Side-chain swaps in an antibody against a tRNA methyltransferase

Target sequence, from the Parageobacillus caldoxylosilyticus enzyme and possibly a single domain of it: MNFYQQLVQQKLKTITPEELVSYSHDYNIPLTVEQAKKILHIARTNKINVFDPQERKKWVKELAKITSPQVAKKANELFLKFVNKK

Starting antibody Fv: VH: QVHLVQSGAEVKEPGSSVTVSCKASGGYFRTDPISWVRQAPGQGLEWMGGILALLRASTSAQRFQGRVTFTADESTTTVYMDLSSLRSDDTAVYYCARVVLVPSPRYPGETTDFIESWGQGTLVTVSS VL: EIVMTQSPATLSLSSGERATLSCRASRSINNYLAWYQQKPGQAPRLLIYDVSTLATGFSARFAGSGSGTEFTLTISSLQSEDSAIYYCQQTTSSGSYTFGQGTKVEIK

Co-folded model of the target and the binder:
């Protein structure tokens, strides 16, 4: 796990639902605080590694159940764009 | 191109603190981590930690835990390294450096990172 | 922590000779290794990343190789501007960067 991935994974453990909503607003992804609470609870309970393609694929399906298929798709595309640097 | 410009040299007393600033220009301030590396006179390179402004997330090497803090100001595209409880063996040149994340050429779907750009360095002298 | 060990400490060669610098990791780092060149009074400069990928602005005289725990930097025909200290660095395998202690390359 590289330095960048560590910073991301560390943030995933500590980010608040309100902070997640703030990021979602910045990227035009609609998310409520209640959805953010649910997302973070499941992500932390399952101890997901978003950099593992198989774990991320399962997580995208869970994200779609909590929000919508459209929101989950956009979030995954944003993650991949961020990691691949354009 | 990304350019990193650091604050000037400092002379400090033992037990005091120092803040070194690092202003980034040329883009990617939010998305590229800034790492900090120091070099004592005549010695090698020592990684101290770094910060990712996008996430407001930082980490430090274990030997500096409790003594070093990294912060970022997005409005000025500047990162700060604060080192406290200074002692004579903290005398070093302190570098900020931009970390770049690229797709791994060997492992499809993975990424690798490295330090691409370095600031000019800041000499901190702790007199005894 | 992953300890990076470089050898030799100093390599003194004539212009045109082939330089070989070694770097060993205390445990496997796969291919997460970079090399940096540092000239006196200057900041380090990225030379090679991902073991063997040459950074922009460096001659193909520089080549990196290795995997796992054993890595090599080769300068095929040493020139005066290559006089510097070279550092290897593990970049990802333990979650913190560590550097080797450096190999100083000198031209006789």
């Amino acid at each position: 796990m590289n330095f960048y991935q560590q910073l991301v994974q560390q943030k995933l453990k500590t980010i608040t639902p309100e902070e997640l909503v703030s990021y979602s607003h910045d990227y035009n992804i609609p998310l409520t605080v209640e959805q953010a609470k649910k997302i973070l609870h499941i992500a932390r309970t399952n101890k997901i590694n978003v950099f593992d393609p198989q774990e991320r694929k399962k997580w995208v399906k869970e994200l779609a159940k909590i929000t919508s298929p459209q929101v989950a798709k956009k979030a995954n595309e944003l993650f991949l764009k961020f990691v691949n640097k354009k | 191109q990304v350019h990193l410009v650091q604050s000037g040299a400092e002379v400090k007393e033992p037990g005091s603190s120092v803040t070194v600033s690092c202003k980034a220009s040329g883009g990617y301030f939010r998305t590229d981590p800034i790492s900090w590396v120091r070099q004592a006179p005549g010695q090698g390179l020592e990684w101290m930690g770094g910060i990712l402004a996008l996430l407001r997330a930082s980490t430090s090497a274990q030997r500096f835990q409790g003594r070093v803090t990294f912060t970022a100001d997005e409005s000025t595209t500047t990162v700060y390294m604060d080192l406290s409880s200074l002692r004579s063996d903290d005398t070093a040149v302190y570098y900020c450096a931009r970390v770049v994340l690229v797709p791994s050429p060997r492992y499809p779907g993975e990424t690798t990172d490295f330090i691409e750009s370095w600031g000019q360095g800041t000499l901190v002298t702790v007199s005894s | 922590e992953i300890v990076m060990t470089q050898s030799p400490a100093t390599l003194s060669l004539s212009s045109g000779e082939r330089a070989t610098l070694s770097c060993r990791a205390s445990r496997s780092i796969n291919n997460y290794l970079a090399w940096y060149q540092q000239k006196p009074g200057q900041a380090p400069r990225l030379l090679i990343y991902d073991v063997s990928t040459l950074a922009t602005g460096f001659s193909a005289r520089f080549a990196g190789s290795g995997s796992g725990t054993e890595f090599t930097l080769t300068i095929s025909s040493l020139q005066s501007e290559d006089s510097a200290i070279y550092y290897c660095q593990q970049t990802t395998s333990s979650g913190s960067y560590t550097f080797g202690q450096g190999t100083k390359v000198e031209i006789k």

The site includes the target's N-terminal helix (F3, Y4, L7, K11), helical residues Y23 and F82, and the C-terminal tail. The antibody meets it mainly through its heavy chain (HC), with help from the light chain (LC). Numbering is sequential along each chain, and residues without an HC or LC label belong to the target. All structures and binding outcomes here are computed, not measured.

1. The first candidate swaps Y to A at LC position 97. Predicted binding is essentially unchanged. The tyrosine rests against F3, while alanine makes no lasting contact. Several HC residues also surround F3, which may make this ring dispensable. The starting design stays.

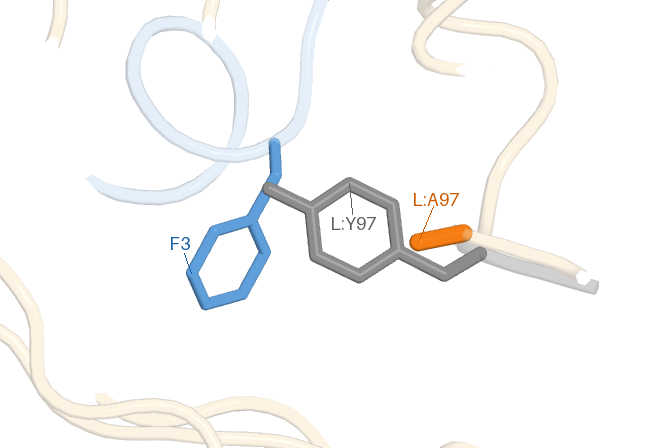
LC Y to A at position 97 beside F3, with the old side chain gray, the new one orange and target residues blue. Each close-up shows one of several predicted models, with close polar atoms joined by dashes; the text counts only contacts that most of the models share.

2. Three HC swaps come together: R to K at position 30, L to Y at 55 and S to K at 58. The candidate comes out behind in the prediction and is dropped. Originally, HC R30 grazes Y27, HC L55 packs against V8 and K11, and the HC S58 backbone hydrogen-bonds to Q10. The new complex cannot be placed reliably, so no single swap can be blamed.

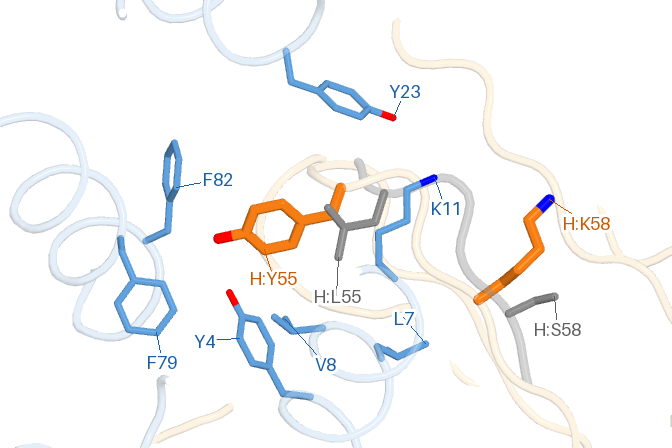
HC L to Y at position 55 and S to K at 58, with L7, V8, K11 and Y23.

3. Swapping L to I at HC position 55 is predicted to be neutral and is not kept. Isoleucine preserves the packing on V8 and K11 and the backbone hydrogen bond to K11. Its backbone also bonds to Y23, while HC L54 loses that bond. Either aliphatic shape seems to fit.

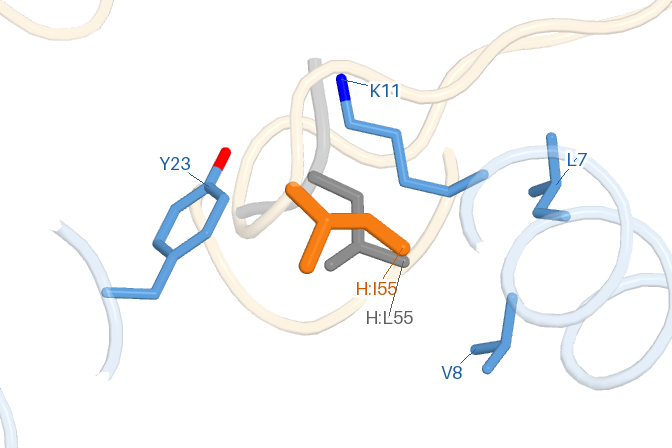
HC L to I at position 55, with V8, K11 and Y23.

4. With Y to K at HC position 28, predicted binding is about the same. Both side chains only brush K86, probably too lightly for the added charge to matter. The tyrosine stays.

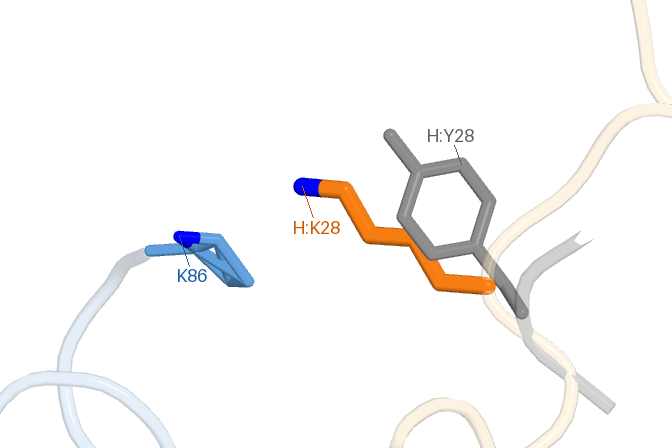
HC Y to K at position 28, with K86.

5. The swap of D to R at HC position 113 is predicted to be strongly deleterious and is discarded. Aspartate lies against N2 and hydrogen-bonds to the backbone of F3; arginine yields no dependable pose. Exposed backbone NH groups at the start of a helix welcome a small, negative acceptor, and a long, positive donor probably cannot fill that role.

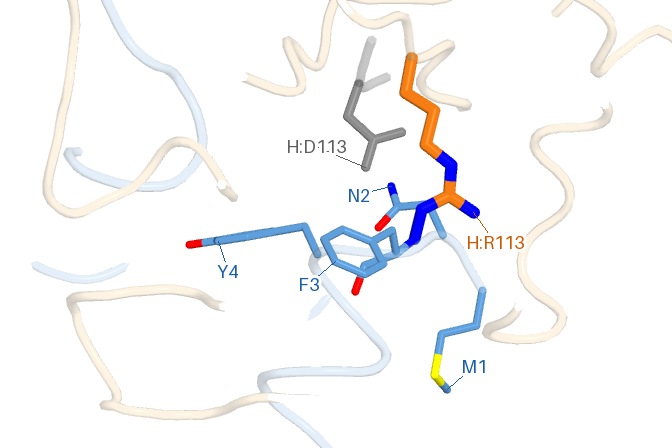
HC D to R at position 113, with N2, F3 and Y4.

6. Changing S to E at HC position 58 leaves predicted binding unchanged. The backbone hydrogen bond to Q10 disappears and glutamate only skims L7 and Q10, suggesting that the bond contributes little. The starting design remains the best design so far.

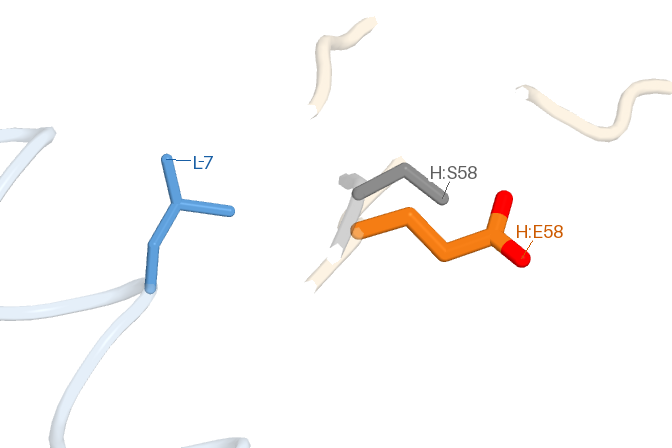
HC S to E at position 58, with L7.

7. A candidate with A to T at HC position 57 comes out ahead in the prediction. Threonine keeps alanine's packing on L7 and K11 and adds a hydrogen bond to the L7 backbone, a plausible source of the gain. Elsewhere, HC T31 gains bonds to Y4 and K85 and HC L54 settles against Y23, while HC L52 leaves Y4 and HC L55 loses its bond to K11. The swap is carried forward.

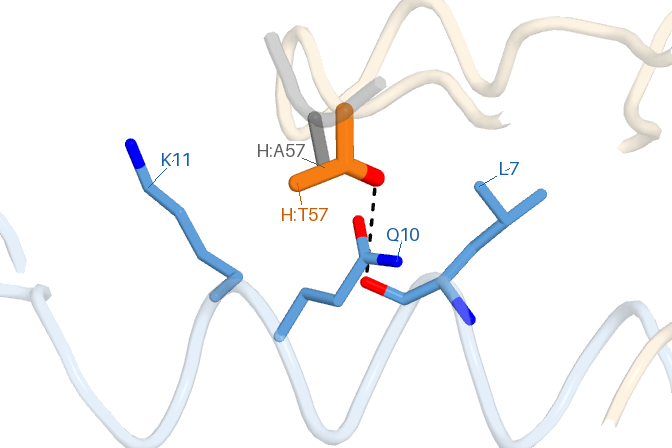
HC A to T at position 57, with L7, Q10 and K11.

8. Replacing P with Y at HC position 103 is predicted to be beneficial. Proline touches V83 and N84. Tyrosine packs on P53 and V83 and hydrogen-bonds to R56 and the F51 backbone, so a ring tipped with a hydroxyl appears to suit this mixed surface. HC R30 and HC T111 gain bonds to Y27 and N2 respectively, though HC T31 loses its bond to K85. This becomes the best design so far.

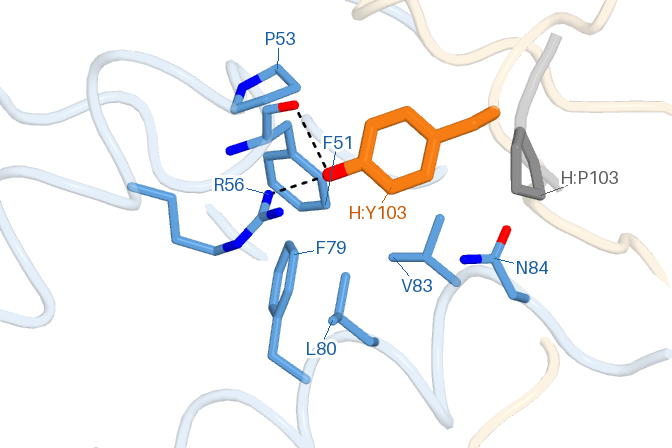
HC P to Y at position 103, with F51, P53, R56 and V83.

9. With L to I at HC position 52, predicted binding is reduced. Both residues contact L7, but neighboring packing is lost: HC P33 on L7, HC L54 on F82 and HC L55 on Y23. Branching nearer the backbone may unsettle this hydrophobic cluster, even though HC L55 regains its bond to K11. Leucine stays.

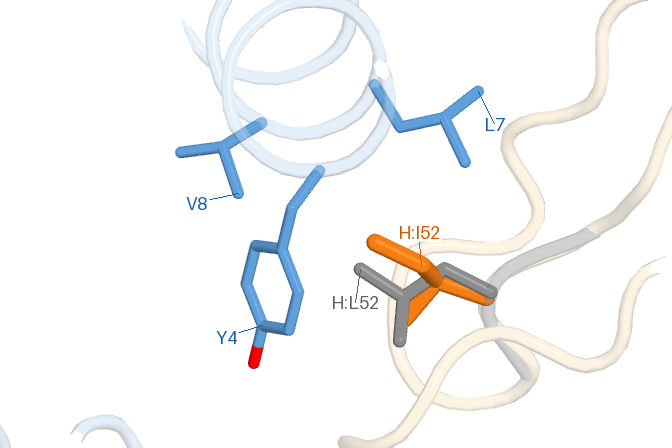
HC L to I at position 52, with Y4, L7 and V8.

10. The swap of L to M at HC position 101 is neutral in the prediction. Methionine covers the same Y4, F51 and V83, as suits a flexible hydrophobic substitute. Added contacts from HC T31 to K85 and HC V102 to K86 bring no clear advantage, and the swap is left out.

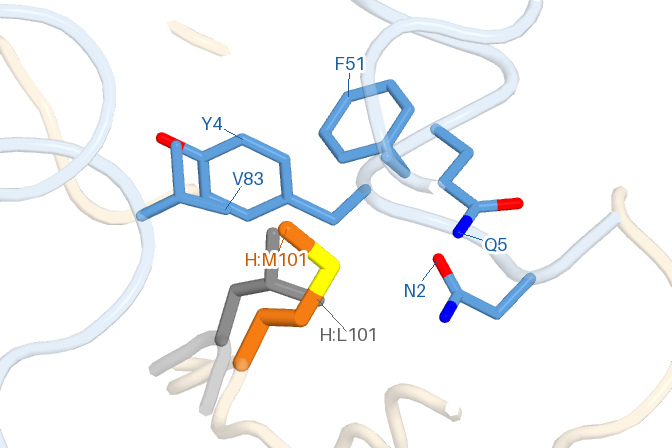
HC L to M at position 101, with Y4, F51 and V83.

11. For Y to W at HC position 28, predicted binding holds level. The tyrosine by now leans on K85, whereas tryptophan finds no stable partner, and the salt bridge from HC D32 to K85 also goes. These tail contacts seem to carry little weight. Tyrosine is retained.

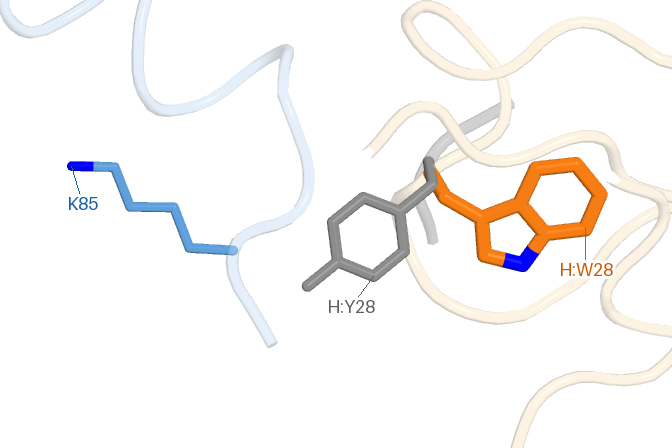
HC Y to W at position 28, with K85.

12. Swapping S to T at LC position 94 is predicted to be neutral. Serine hardly reaches M1 and Q6; threonine, with its extra methyl, packs on Q6. Meanwhile HC T59 loses contact with L7, perhaps offsetting any gain. The swap is not adopted.

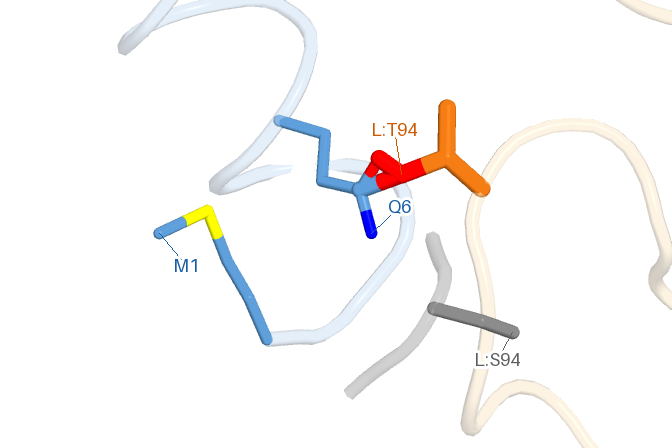
LC S to T at position 94, with M1 and Q6.

13. This candidate combines L to E at HC position 101, Y to W at HC position 103 and S to Y at LC position 94. It is about level by the score and is set aside. The pose shifts, and HC E101 trades hydrophobic packing for a hydrogen bond to N2 and a salt bridge with K85. HC W103 holds none of the tyrosine's contacts, and LC Y94 only grazes Q6. Gains and losses may cancel in this different arrangement.

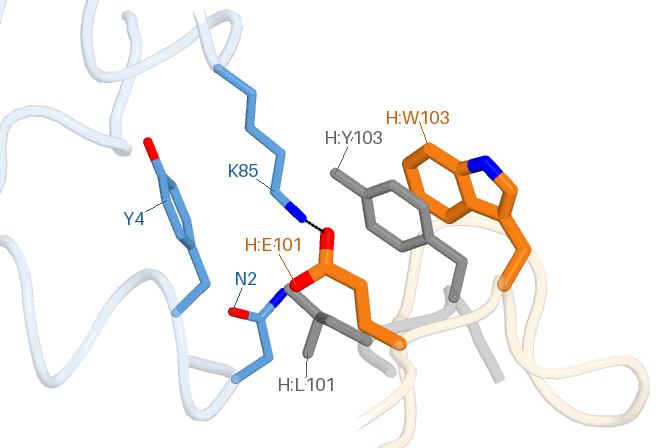
HC L to E at position 101 and Y to W at 103, with N2, Y4 and K85, and the old binder overlaid on the new pose.

14. A swap of G to L at HC position 109 is inferior by the score. Glycine passes lightly by F51, D52 and P53. Leucine packs on P53, but HC L54 loses contact with F82. The CDR-H3 loop may need glycine's flexibility or small size, so glycine stays.

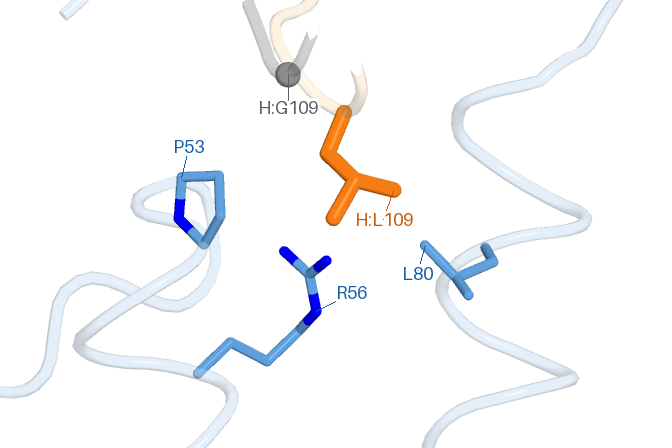
HC G to L at position 109, with P53, R56 and L80, and the old binder overlaid on the new pose.

15. Next come S to P at HC position 35, L to M at HC position 101 and Y to F at LC position 49. Together they are predicted to be deleterious and are dropped. HC P35 packs on F3, which serine only brushes, HC M101 keeps leucine's partners, and LC F49 loses a faint touch on K86. These contacts do not explain the decline. Methionine alone is neutral, so suspicion falls on the other swaps or the combination.

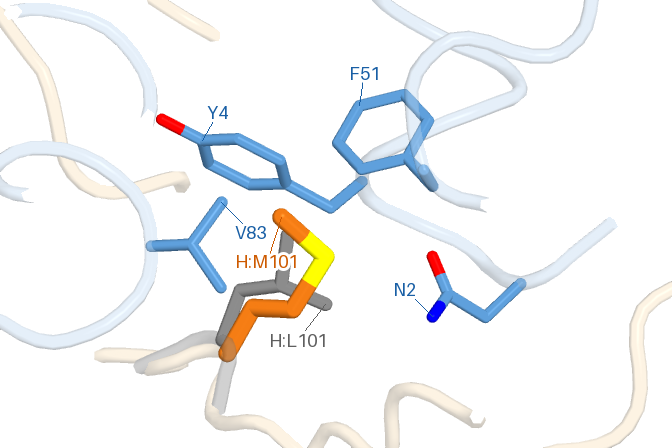
HC L to M at position 101, with Y4, F51 and V83.

16. With S to A at HC position 58, N to S at LC position 30 and Y to E at LC position 32, predicted binding is improved. HC A58 gives up the backbone bond to Q10, and LC position 30 has no lasting contact before or after. LC E32 packs against and hydrogen-bonds to N2, which the tyrosine does not engage. LC T91 also gains a bond to the F3 backbone, and HC T31 and HC V102 pick up K85 and K86 respectively. Tighter polar contact at the helix start could explain the gain, but no swap is isolated. All three are kept.

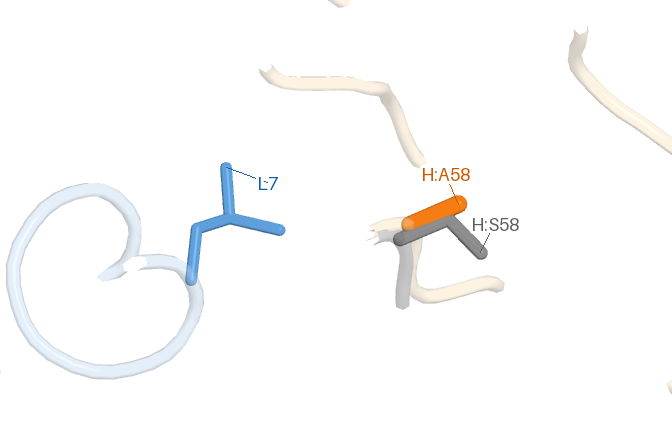
HC S to A at position 58, with L7.

Candidate 16 is the best design overall, far ahead of the start in the prediction and with a confidently modelled interface. It carries HC T57, HC A58, HC Y103, LC S30 and LC E32.

Final sequence: VH: QVHLVQSGAEVKEPGSSVTVSCKASGGYFRTDPISWVRQAPGQGLEWMGGILALLRTATSAQRFQGRVTFTADESTTTVYMDLSSLRSDDTAVYYCARVVLVYSPRYPGETTDFIESWGQGTLVTVSS VL: EIVMTQSPATLSLSSGERATLSCRASRSISNELAWYQQKPGQAPRLLIYDVSTLATGFSARFAGSGSGTEFTLTISSLQSEDSAIYYCQQTTSSGSYTFGQGTKVEIK

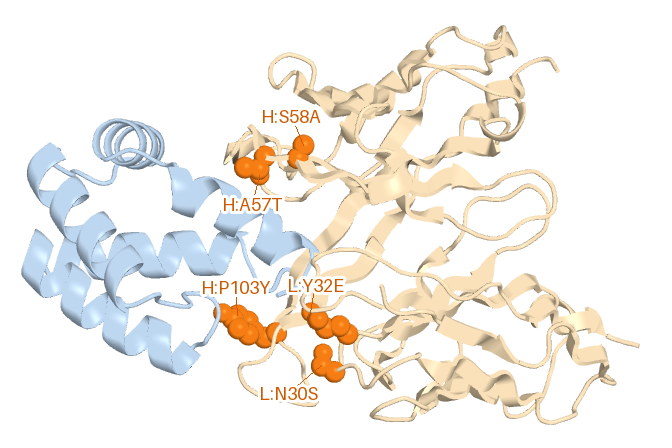
The final complex, with the target pale blue, the binder pale orange and side chains that differ from the start as orange spheres.

Against this target, the predictions favor hydrophobic cover for F3, Y4 and L7, supplied by HC P33, HC W47, HC L52, HC V99 and HC L101, with HC L54 and HC L55 extending it toward Y23 and F82. They favor polar partners at the start of the N-terminal helix, notably the short acidic HC D113, joined in the final design by HC T111, LC E32 and LC T91. Hydroxyl-bearing side chains that both pack and reach the target's backbone do well: threonine at HC position 57 by L7, and tyrosine at HC position 103 by F51, P53 and R56.

The swaps tried singly at HC positions 28, 55, 58 and 101 and LC positions 94 and 97 make little predicted difference. The predictions disfavor isoleucine at HC position 52, leucine in place of HC G109 and, most strongly, arginine at HC position 113.